Engineer: The target is a putative phosphodiesterase from Bdellovibrio.

Target sequence: MMGHRGARDRAPENTLRSFEFALQSGVAAVEFDIHESRDGVWVVHHDDTLDRTTTSTGRVGACTWAELSQVRTNEGDSLPRLEQVLELFKRAPTQLQIEVKSPGNFRALADLLEKNFPAERLTVISFNHRWLREFRDHSSIKTTCLLFGLPLNPVQIMESAKAQGISLSVNWIDQQLVAECHAAGFSVTAWNANDEATYQKMKQLGVDCLGTDVPFTAASWV

Starting nanobody: EVQLVESGGGLVQPGGSLRLSCAASGFTFSRVNMGWFRQAPGQEREFVALISDSGSSTDYSDSAKGRFTISRDNAKNTVYLQMNSLKPEDTGVYFCAANFPPTIIVFEGAFTYWGQGTQVTVSS

Predicted structure:
């Protein structure tokens, strides 16, 4: 199981507190989202804007880190820098999936990741496959293509992006997709299993990684 | 159809050696991480060894470290487990398993496909 934005059932998404709860839940992996600030700092946050989950407004990419460091979630948590999250997980066996949500300096991102964390425990993911292709020009860290929908040629999509996996909503995944990906040696990630029936269905299909918003509840299904 | 077929098991005396092989087919072997697990009678299946898709990274259980070596030959679609200094507690059925990246995970639940197993018996 993979904790989506940490442990969203216990703390605000994409916060250090959420990630600490995800560690306590015993998940094998955690997923979180990053944006580059105007001045080149990778900050953990899901939306392009601050409005939904913080007491501030505006676009993340239009702010400096000095400005973002003053932002608080609705429950009072700060926005983490990428380095803070890497340090939190460094001594645990937990795998990290890092979703890139903005354009940015992908050479600097690759260097930061490789300096601060074991590369074999990292996966970089994105809906923007051109960003994944560019990131791979600077790093051997594995990547996964996020998609909405069920593609006709999933293997071609991953090969074109130099990716090693595909990640889809539980609503789109079927046995044929999984079989085609596995025959080519590529992984399938599904998101999100928030009830036991969905968990059992995805396990039956043979998905390799399964995201959840409820990692503490999900522990009882495994 | 993904298939994993183990071979090389048998009866061996304590202190002896065995080499297990796992022939893989039905997928692009060089993209997939491979592992060995074992199960003694009445026990849960336990992790033994893991090797990355390229072979550049390996991991071992505490009981296997220093005695067992996992290796792979991507040209032959085969993963190996060299087992030295065998002990009676190494007795069990040994399973080959496939882990599809994005990441290396040492838990049984991270392995999507399994072989049928090969019996290893260490007996005086």
């Amino acid at each position: 199981m993979m904790g989506h934005r940490g442990a969203r059932d216990r703390a605000p998404e994409n916060t250090l507190r959420s990630f600490e709860f995800a560690l306590q839940s015993g998940v094998a992996a955690v997923e979180f989202d990053i944006h580059e600030s105007r001045d080149g700092v990778w900050v953990v946050h899901h939306d392009d804007t601050l409005d939904r989950t913080t007491t501030s407004t505006g676009r993340v990419g239009a702010c400096t880190w000095a400005e973002l460091s003053q932002v608080r979630t609705n429950e009072g948590d700060s926005l983490p820098r990428l380095e803070q999250v890497l340090e939190l997980f460094k001594r645990a066996p937990t795998q990290l999936q890092i979703e890139v949500k903005s354009p940015g300096n992908f050479r600097a991102l690759a260097d930061l990741l490789e300096k601060n964390f074991p590369a074999e425990r990292l996966t970089v993911i994105s809906f923007n496959h051109r960003w994944l292709r560019e990131f791979r020009d600077h790093s051997s860290i594995k990547t996964t293509c996020l998609l909405f929908g069920l593609p006709l040629n999933p293997v071609q999509i991953m090969e074109s992006a130099k990716a090693q996996g595909i990640s889809l909503s539980v609503n789109w995944i079927d046995q044929q997709l999984v079989a085609e990906c596995h025959a080519a040696g590529f992984s399938v990630t599904a998101w999100n299993a928030n009830d036991e029936a969905t968990y059992q269905k995805m396990k039956q299909l043979g998905v390799d990684c399964l995201g959840t918003d409820v990692p503490f509840t999900a522990a009882s299904w495994v | 159809e993904v298939q994993l077929v183990e071979s090389g098991g048998g009866l061996v005396q304590p202190g002896g050696s065995l080499r297990l092989s796992c022939a893989a087919s039905g997928f692009t072997f060089s993209r997939v991480n491979m592992g060995w697990f074992r199960q003694a009678p009445g026990q849960e299946r336990e992790f033994v060894a893991l090797i990355s898709d390229s072979g550049s990274s390996t991991d071992y259980s505490d009981s296997a470290k220093g005695r067992f070596t996992i290796s792979r030959d991507n040209a032959k679609n085969t993963v190996y487990l060299q087992m030295n200094s065998l002990k009676p507690e190494d007795t069990g059925v040994y399973f080959c398993a496939a882990n599809f990246p994005p990441t290396i995970i040492v838990f049984e639940g991270a392995f999507t496909y399994w072989g049928q197993g090969t019996q290893v018996t260490v007996s005086s």

Analyst: All structures and binding effects here are computed, not measured, and may be mistaken.

Engineer: What happens with binder serine 57 to arginine plus tyrosine 113 to glutamate?

Analyst: Ser57 has no stable contact, while Tyr113 lies against target His182 and hydrogen-bonds to it. The variant is a far poorer predicted binder and cannot be placed reliably. Losing the tyrosine's contacts may explain this, though the arginine could contribute. The starting design remains our template.

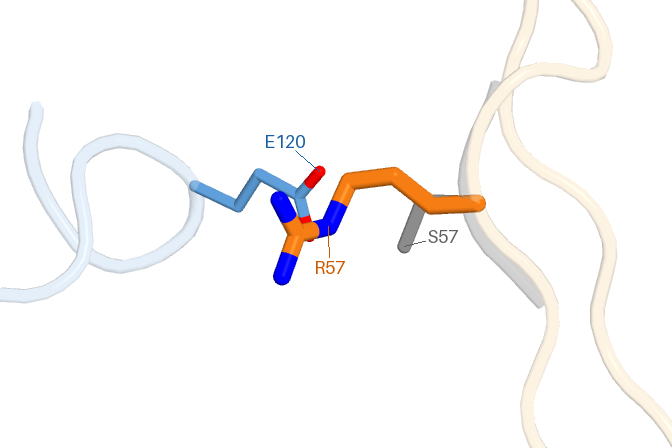
Serine 57 to arginine near target Glu120, overlaid on the earlier pose, with the old side chain gray, the new orange and the target blue. Only one of the repeated predictions is pictured each time, with dashes for its possible hydrogen bonds; the description keeps to bonds found in a majority of the models.

Engineer: And threonine 28 to valine?

Analyst: In CDR1, Thr28 shares a backbone hydrogen bond with target Ala183, touches Ala184 and hydrogen-bonds to that residue's backbone. The substitution is predicted to strengthen binding and joins the template. Valine loses only the bond to Ala184, so a similarly shaped nonpolar group may suit this alanine surface better.

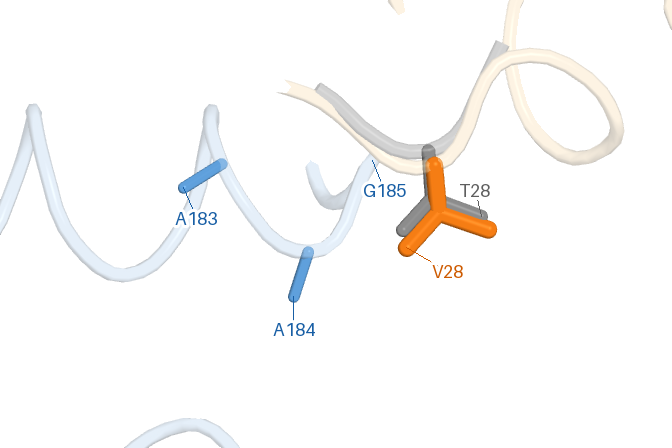
Threonine 28 to valine beside target Ala183, Ala184 and Gly185.

Engineer: What about aspartate 53 to lysine?

Analyst: Asp53, in CDR2, forms a salt bridge with target Lys142. By the model, this variant is much less likely to bind. No dependable pose emerges, probably because attraction gives way to repulsion between two lysines. Aspartate stays.

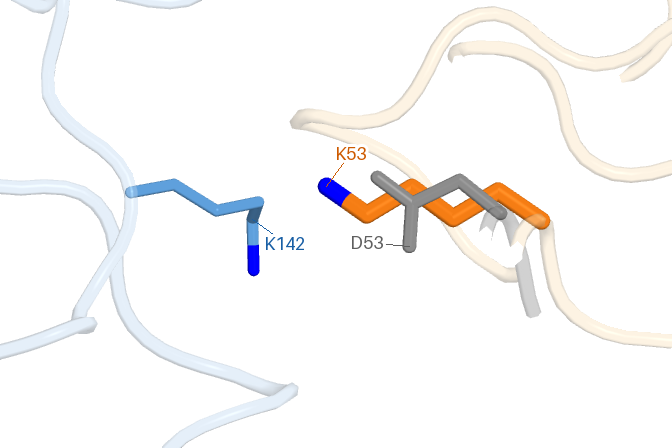
Aspartate 53 to lysine near target Lys142.

Engineer: Proline 102 to glutamate?

Analyst: This CDR3 proline rests on target Thr123 and Lys142. Replacing it is predicted to be very damaging, and the pose is uncertain. Despite the nearby lysine's positive charge, the site may need proline's compact shape or rigid backbone.

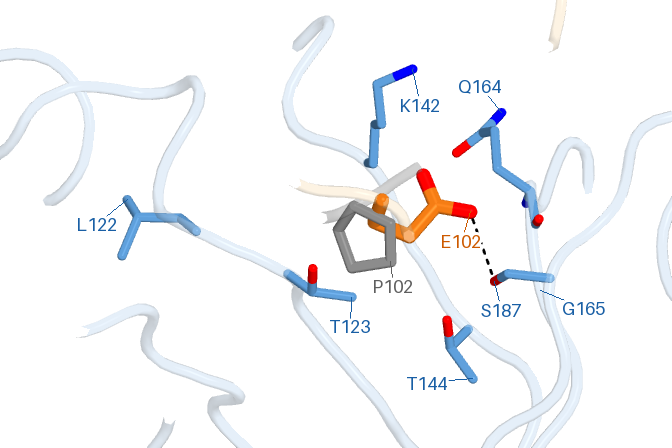
Proline 102 to glutamate among target residues including Thr123, Lys142 and Ser187.

Engineer: How about glycine 26 to lysine with proline 101 to threonine?

Analyst: Gly26 grazes target Ala183. Pro101 touches target Lys142, and its backbone hydrogen-bonds to Ser187. This is a far better predicted binder and becomes the template.

Lys26 still only grazes, while Thr101 lies against target Asp208. Nearby, binder Pro102 reaches target Cys209, and binder Thr103 gains a hydrogen bond to target Gln95 and contact with Glu120, although binder Phe100 leaves target Ser187. Removing proline may let CDR3 settle differently, but neither substitution is seen alone.

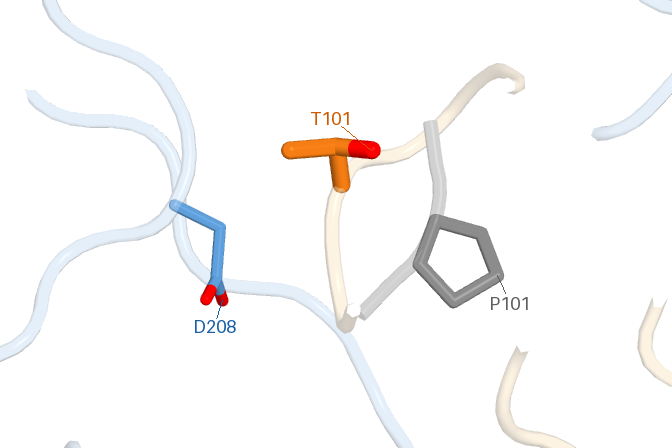
Proline 101 to threonine near target Asp208, with the old binder overlaid on the new pose.

Engineer: Phenylalanine 100 to histidine with isoleucine 104 to arginine?

Analyst: Phe100 sits against target His182, Gly185 and Asp208, and Ile104 against target Glu120. The pair is predicted to weaken binding greatly, so it is dropped. His100 hydrogen-bonds to the backbone of His182, Arg104 forms a salt bridge with Glu120, and binder Phe107 meets target Ala28. However, position 100 loses Asp208, and binder Pro102 loses target Cys209. The new polar bonds may not repay the lost packing and the cost of shedding water.

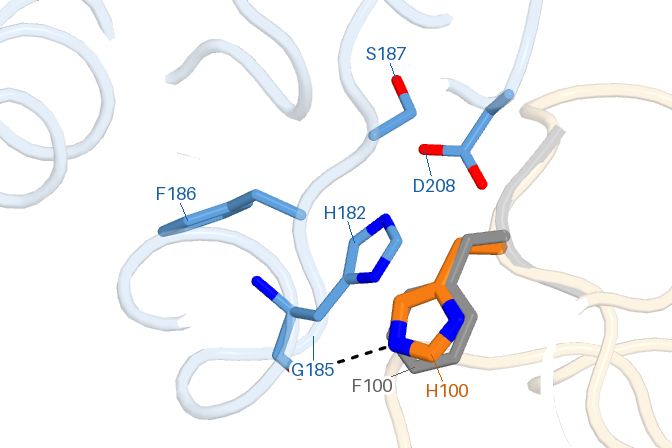
Phenylalanine 100 to histidine near target His182, Gly185 and Asp208.

Engineer: What does valine 32 to isoleucine do?

Analyst: Val32, in CDR1, touches target Gly185. Isoleucine makes a much poorer predicted binder, so valine stays. The contact is unchanged and does not explain the result; perhaps there is little room for an extra carbon.

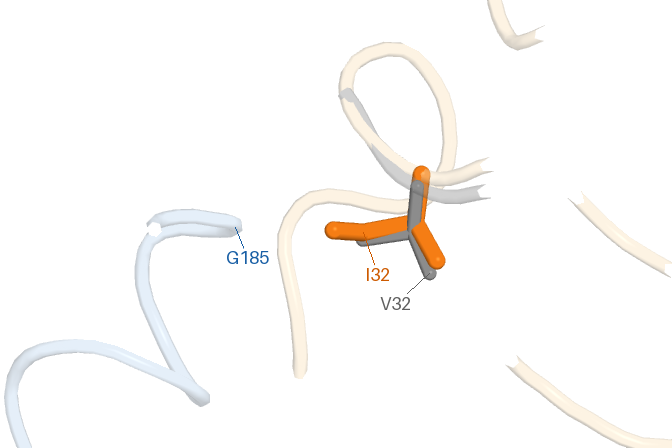
Valine 32 to isoleucine beside target Gly185.

Engineer: Valine 28 to isoleucine with phenylalanine 100 to glutamine?

Analyst: Val28 meets target Ala183 and Ala184, while Phe100 covers target His182, Gly185 and Asp208. The model makes this variant far less likely to bind, with no trustworthy pose. Both replacements of Phe100 are more polar, suggesting its hydrophobic ring matters, but each comes with another substitution. The template stands.

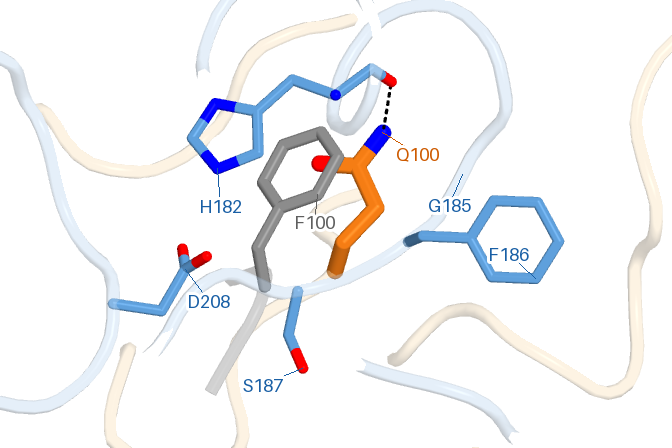
Phenylalanine 100 to glutamine near target His182, Gly185 and Asp208.

Engineer: And arginine 31 to serine with tyrosine 113 to phenylalanine?

Analyst: Arg31 forms a salt bridge with target Glu159, hydrogen-bonds to the backbone of Ala184 and lies along Gly185 and Phe186. Binder Tyr113 bonds to target His182. Predicted binding weakens sharply, and the pose is unresolved. Serine lacks arginine's reach and charge, and phenylalanine lacks the hydroxyl, so either loss could be responsible. Neither is kept.

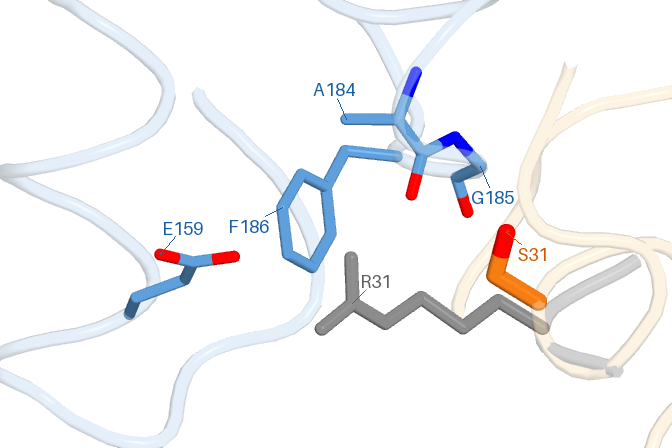
Arginine 31 to serine near target Glu159, Ala184 and Phe186, overlaid on the earlier pose.

Engineer: Arginine 31 to glutamate with proline 102 to asparagine?

Analyst: Arg31 has those same contacts, and Pro102 now rests on target Ser187 and Cys209. The combination is predicted to be severely damaging, leaving no reliable placement and the template unchanged. Glutamate probably repels target Glu159, and losing proline may also loosen CDR3.

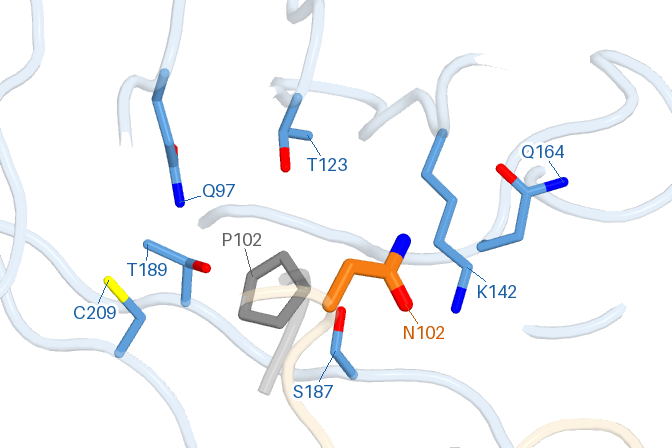
Proline 102 to asparagine near target Thr123, Ser187 and Cys209, overlaid on the earlier pose.

Engineer: What about isoleucine 104 to methionine with phenylalanine 107 to leucine?

Analyst: Ile104 touches target Glu120, while Phe107 has no consistent partner. The variant is a better predicted binder and becomes the template. Met104 adds a backbone-to-backbone hydrogen bond with Glu120, and Leu107 brushes target Ala28. Binder Phe100 gains a backbone hydrogen bond to target Ser187, and binder Pro102 trades target Cys209 for Lys142. An unbranched side chain at 104 may ease the backbone's approach, though Leu107 could contribute.

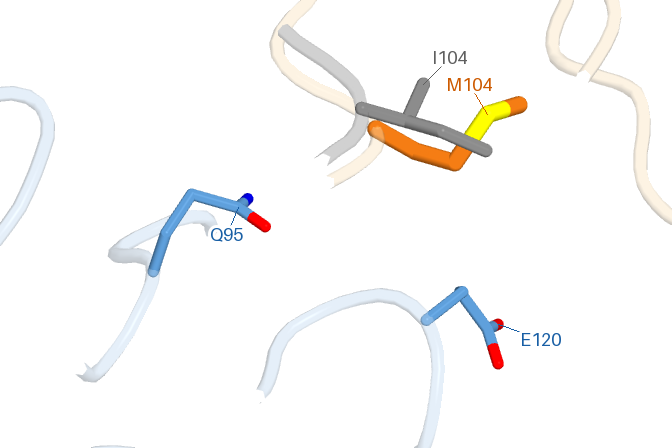
Isoleucine 104 to methionine near target Gln95 and Glu120.

Engineer: Serine 57 to proline with threonine 112 to asparagine?

Analyst: Ser57 now skims target Glu120, and Thr112 touches target Gly206 and hydrogen-bonds to Asp208. The pair is predicted to be tolerated, with no clear gain, so the template stays. Pro57 rests on Glu120, while Asn112 keeps the Asp208 bond and bonds to the backbone of Gly206. These may be roughly even exchanges.

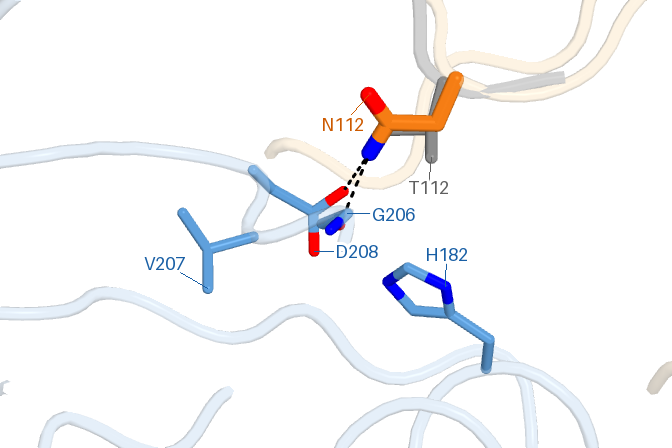
Threonine 112 to asparagine near target Gly206 and Asp208.

Engineer: Phenylalanine 27 to arginine with serine 57 to arginine?

Analyst: Phe27 lies on target Ala183, and Ser57 just reaches target Glu120. This variant is much less likely to bind, by the model, and is set aside without a convincing pose. A charged group may suit the alanine poorly, but Arg57 appears in two much poorer variants and could be at fault too.

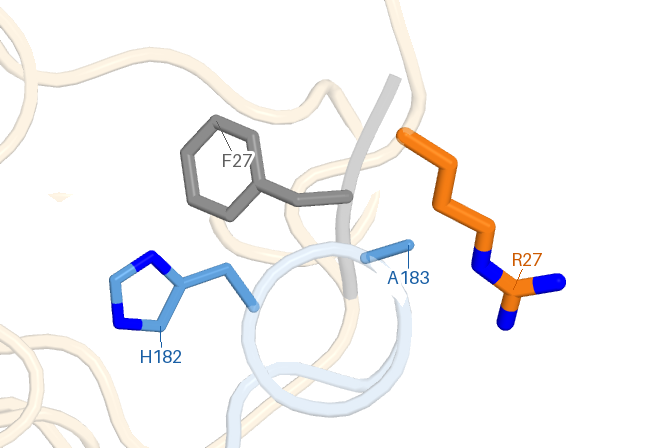
Phenylalanine 27 to arginine near target His182 and Ala183, overlaid on the earlier pose.

Engineer: Threonine 101 to glutamine with methionine 104 to leucine?

Analyst: Thr101 touches target Asp208, and Met104 meets target Glu120 through packing and a backbone bond. Predicted binding is about the same, so the template stays. Gln101 adds a hydrogen bond to the backbone of Asp208, and Leu104 preserves both Glu120 contacts. Like methionine, leucine lacks isoleucine's branch next to the backbone, which may be what counts.

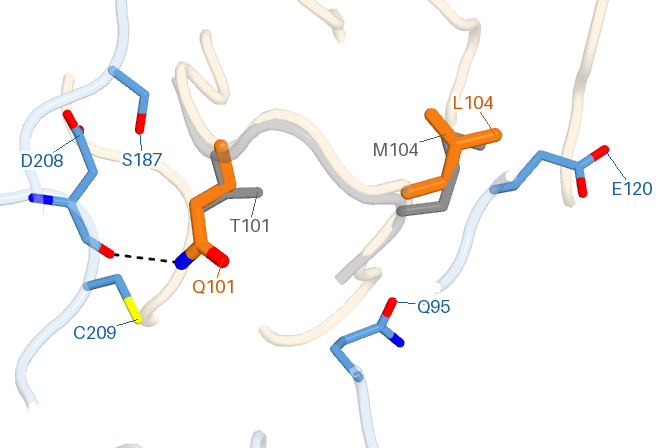
Methionine 104 to leucine and threonine 101 to glutamine near target Gln95, Glu120 and Asp208.

Engineer: Which design comes out best?

Analyst: It carries glycine 26 to lysine, threonine 28 to valine, proline 101 to threonine, isoleucine 104 to methionine and phenylalanine 107 to leucine. It is a far better predicted binder than the start, with a confidently modelled interface.

Its sequence: EVQLVESGGGLVQPGGSLRLSCAASKFVFSRVNMGWFRQAPGQEREFVALISDSGSSTDYSDSAKGRFTISRDNAKNTVYLQMNSLKPEDTGVYFCAANFTPTMIVLEGAFTYWGQGTQVTVSS

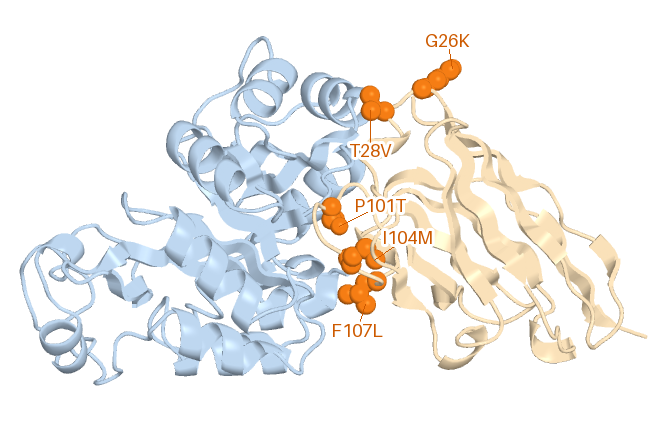
The final complex, with the target pale blue, the binder pale orange and side chains differing from the start as orange spheres.

Engineer: What does this target want from a binder?

Analyst: The predictions favor nonpolar packing along target residues 182 to 185, from binder Phe27, Val28, Val32 and Phe100, with Tyr113 adding a hydrogen bond. They also favor complementary charges: binder Arg31 opposite target Glu159, and binder Asp53 opposite target Lys142. In CDR3, they favor threonine or glutamine at 101, proline at 102, methionine or leucine at 104 and a small hydrogen-bonding residue at 112, with Thr103 and Ile105 meeting target Gln95.

They argue against reversing those charges, enlarging Val32 or putting glutamate at 102. Polar replacements for Phe27 or Phe100 and loss of Tyr113 also look risky, though, like most of these preferences, that rests on paired substitutions.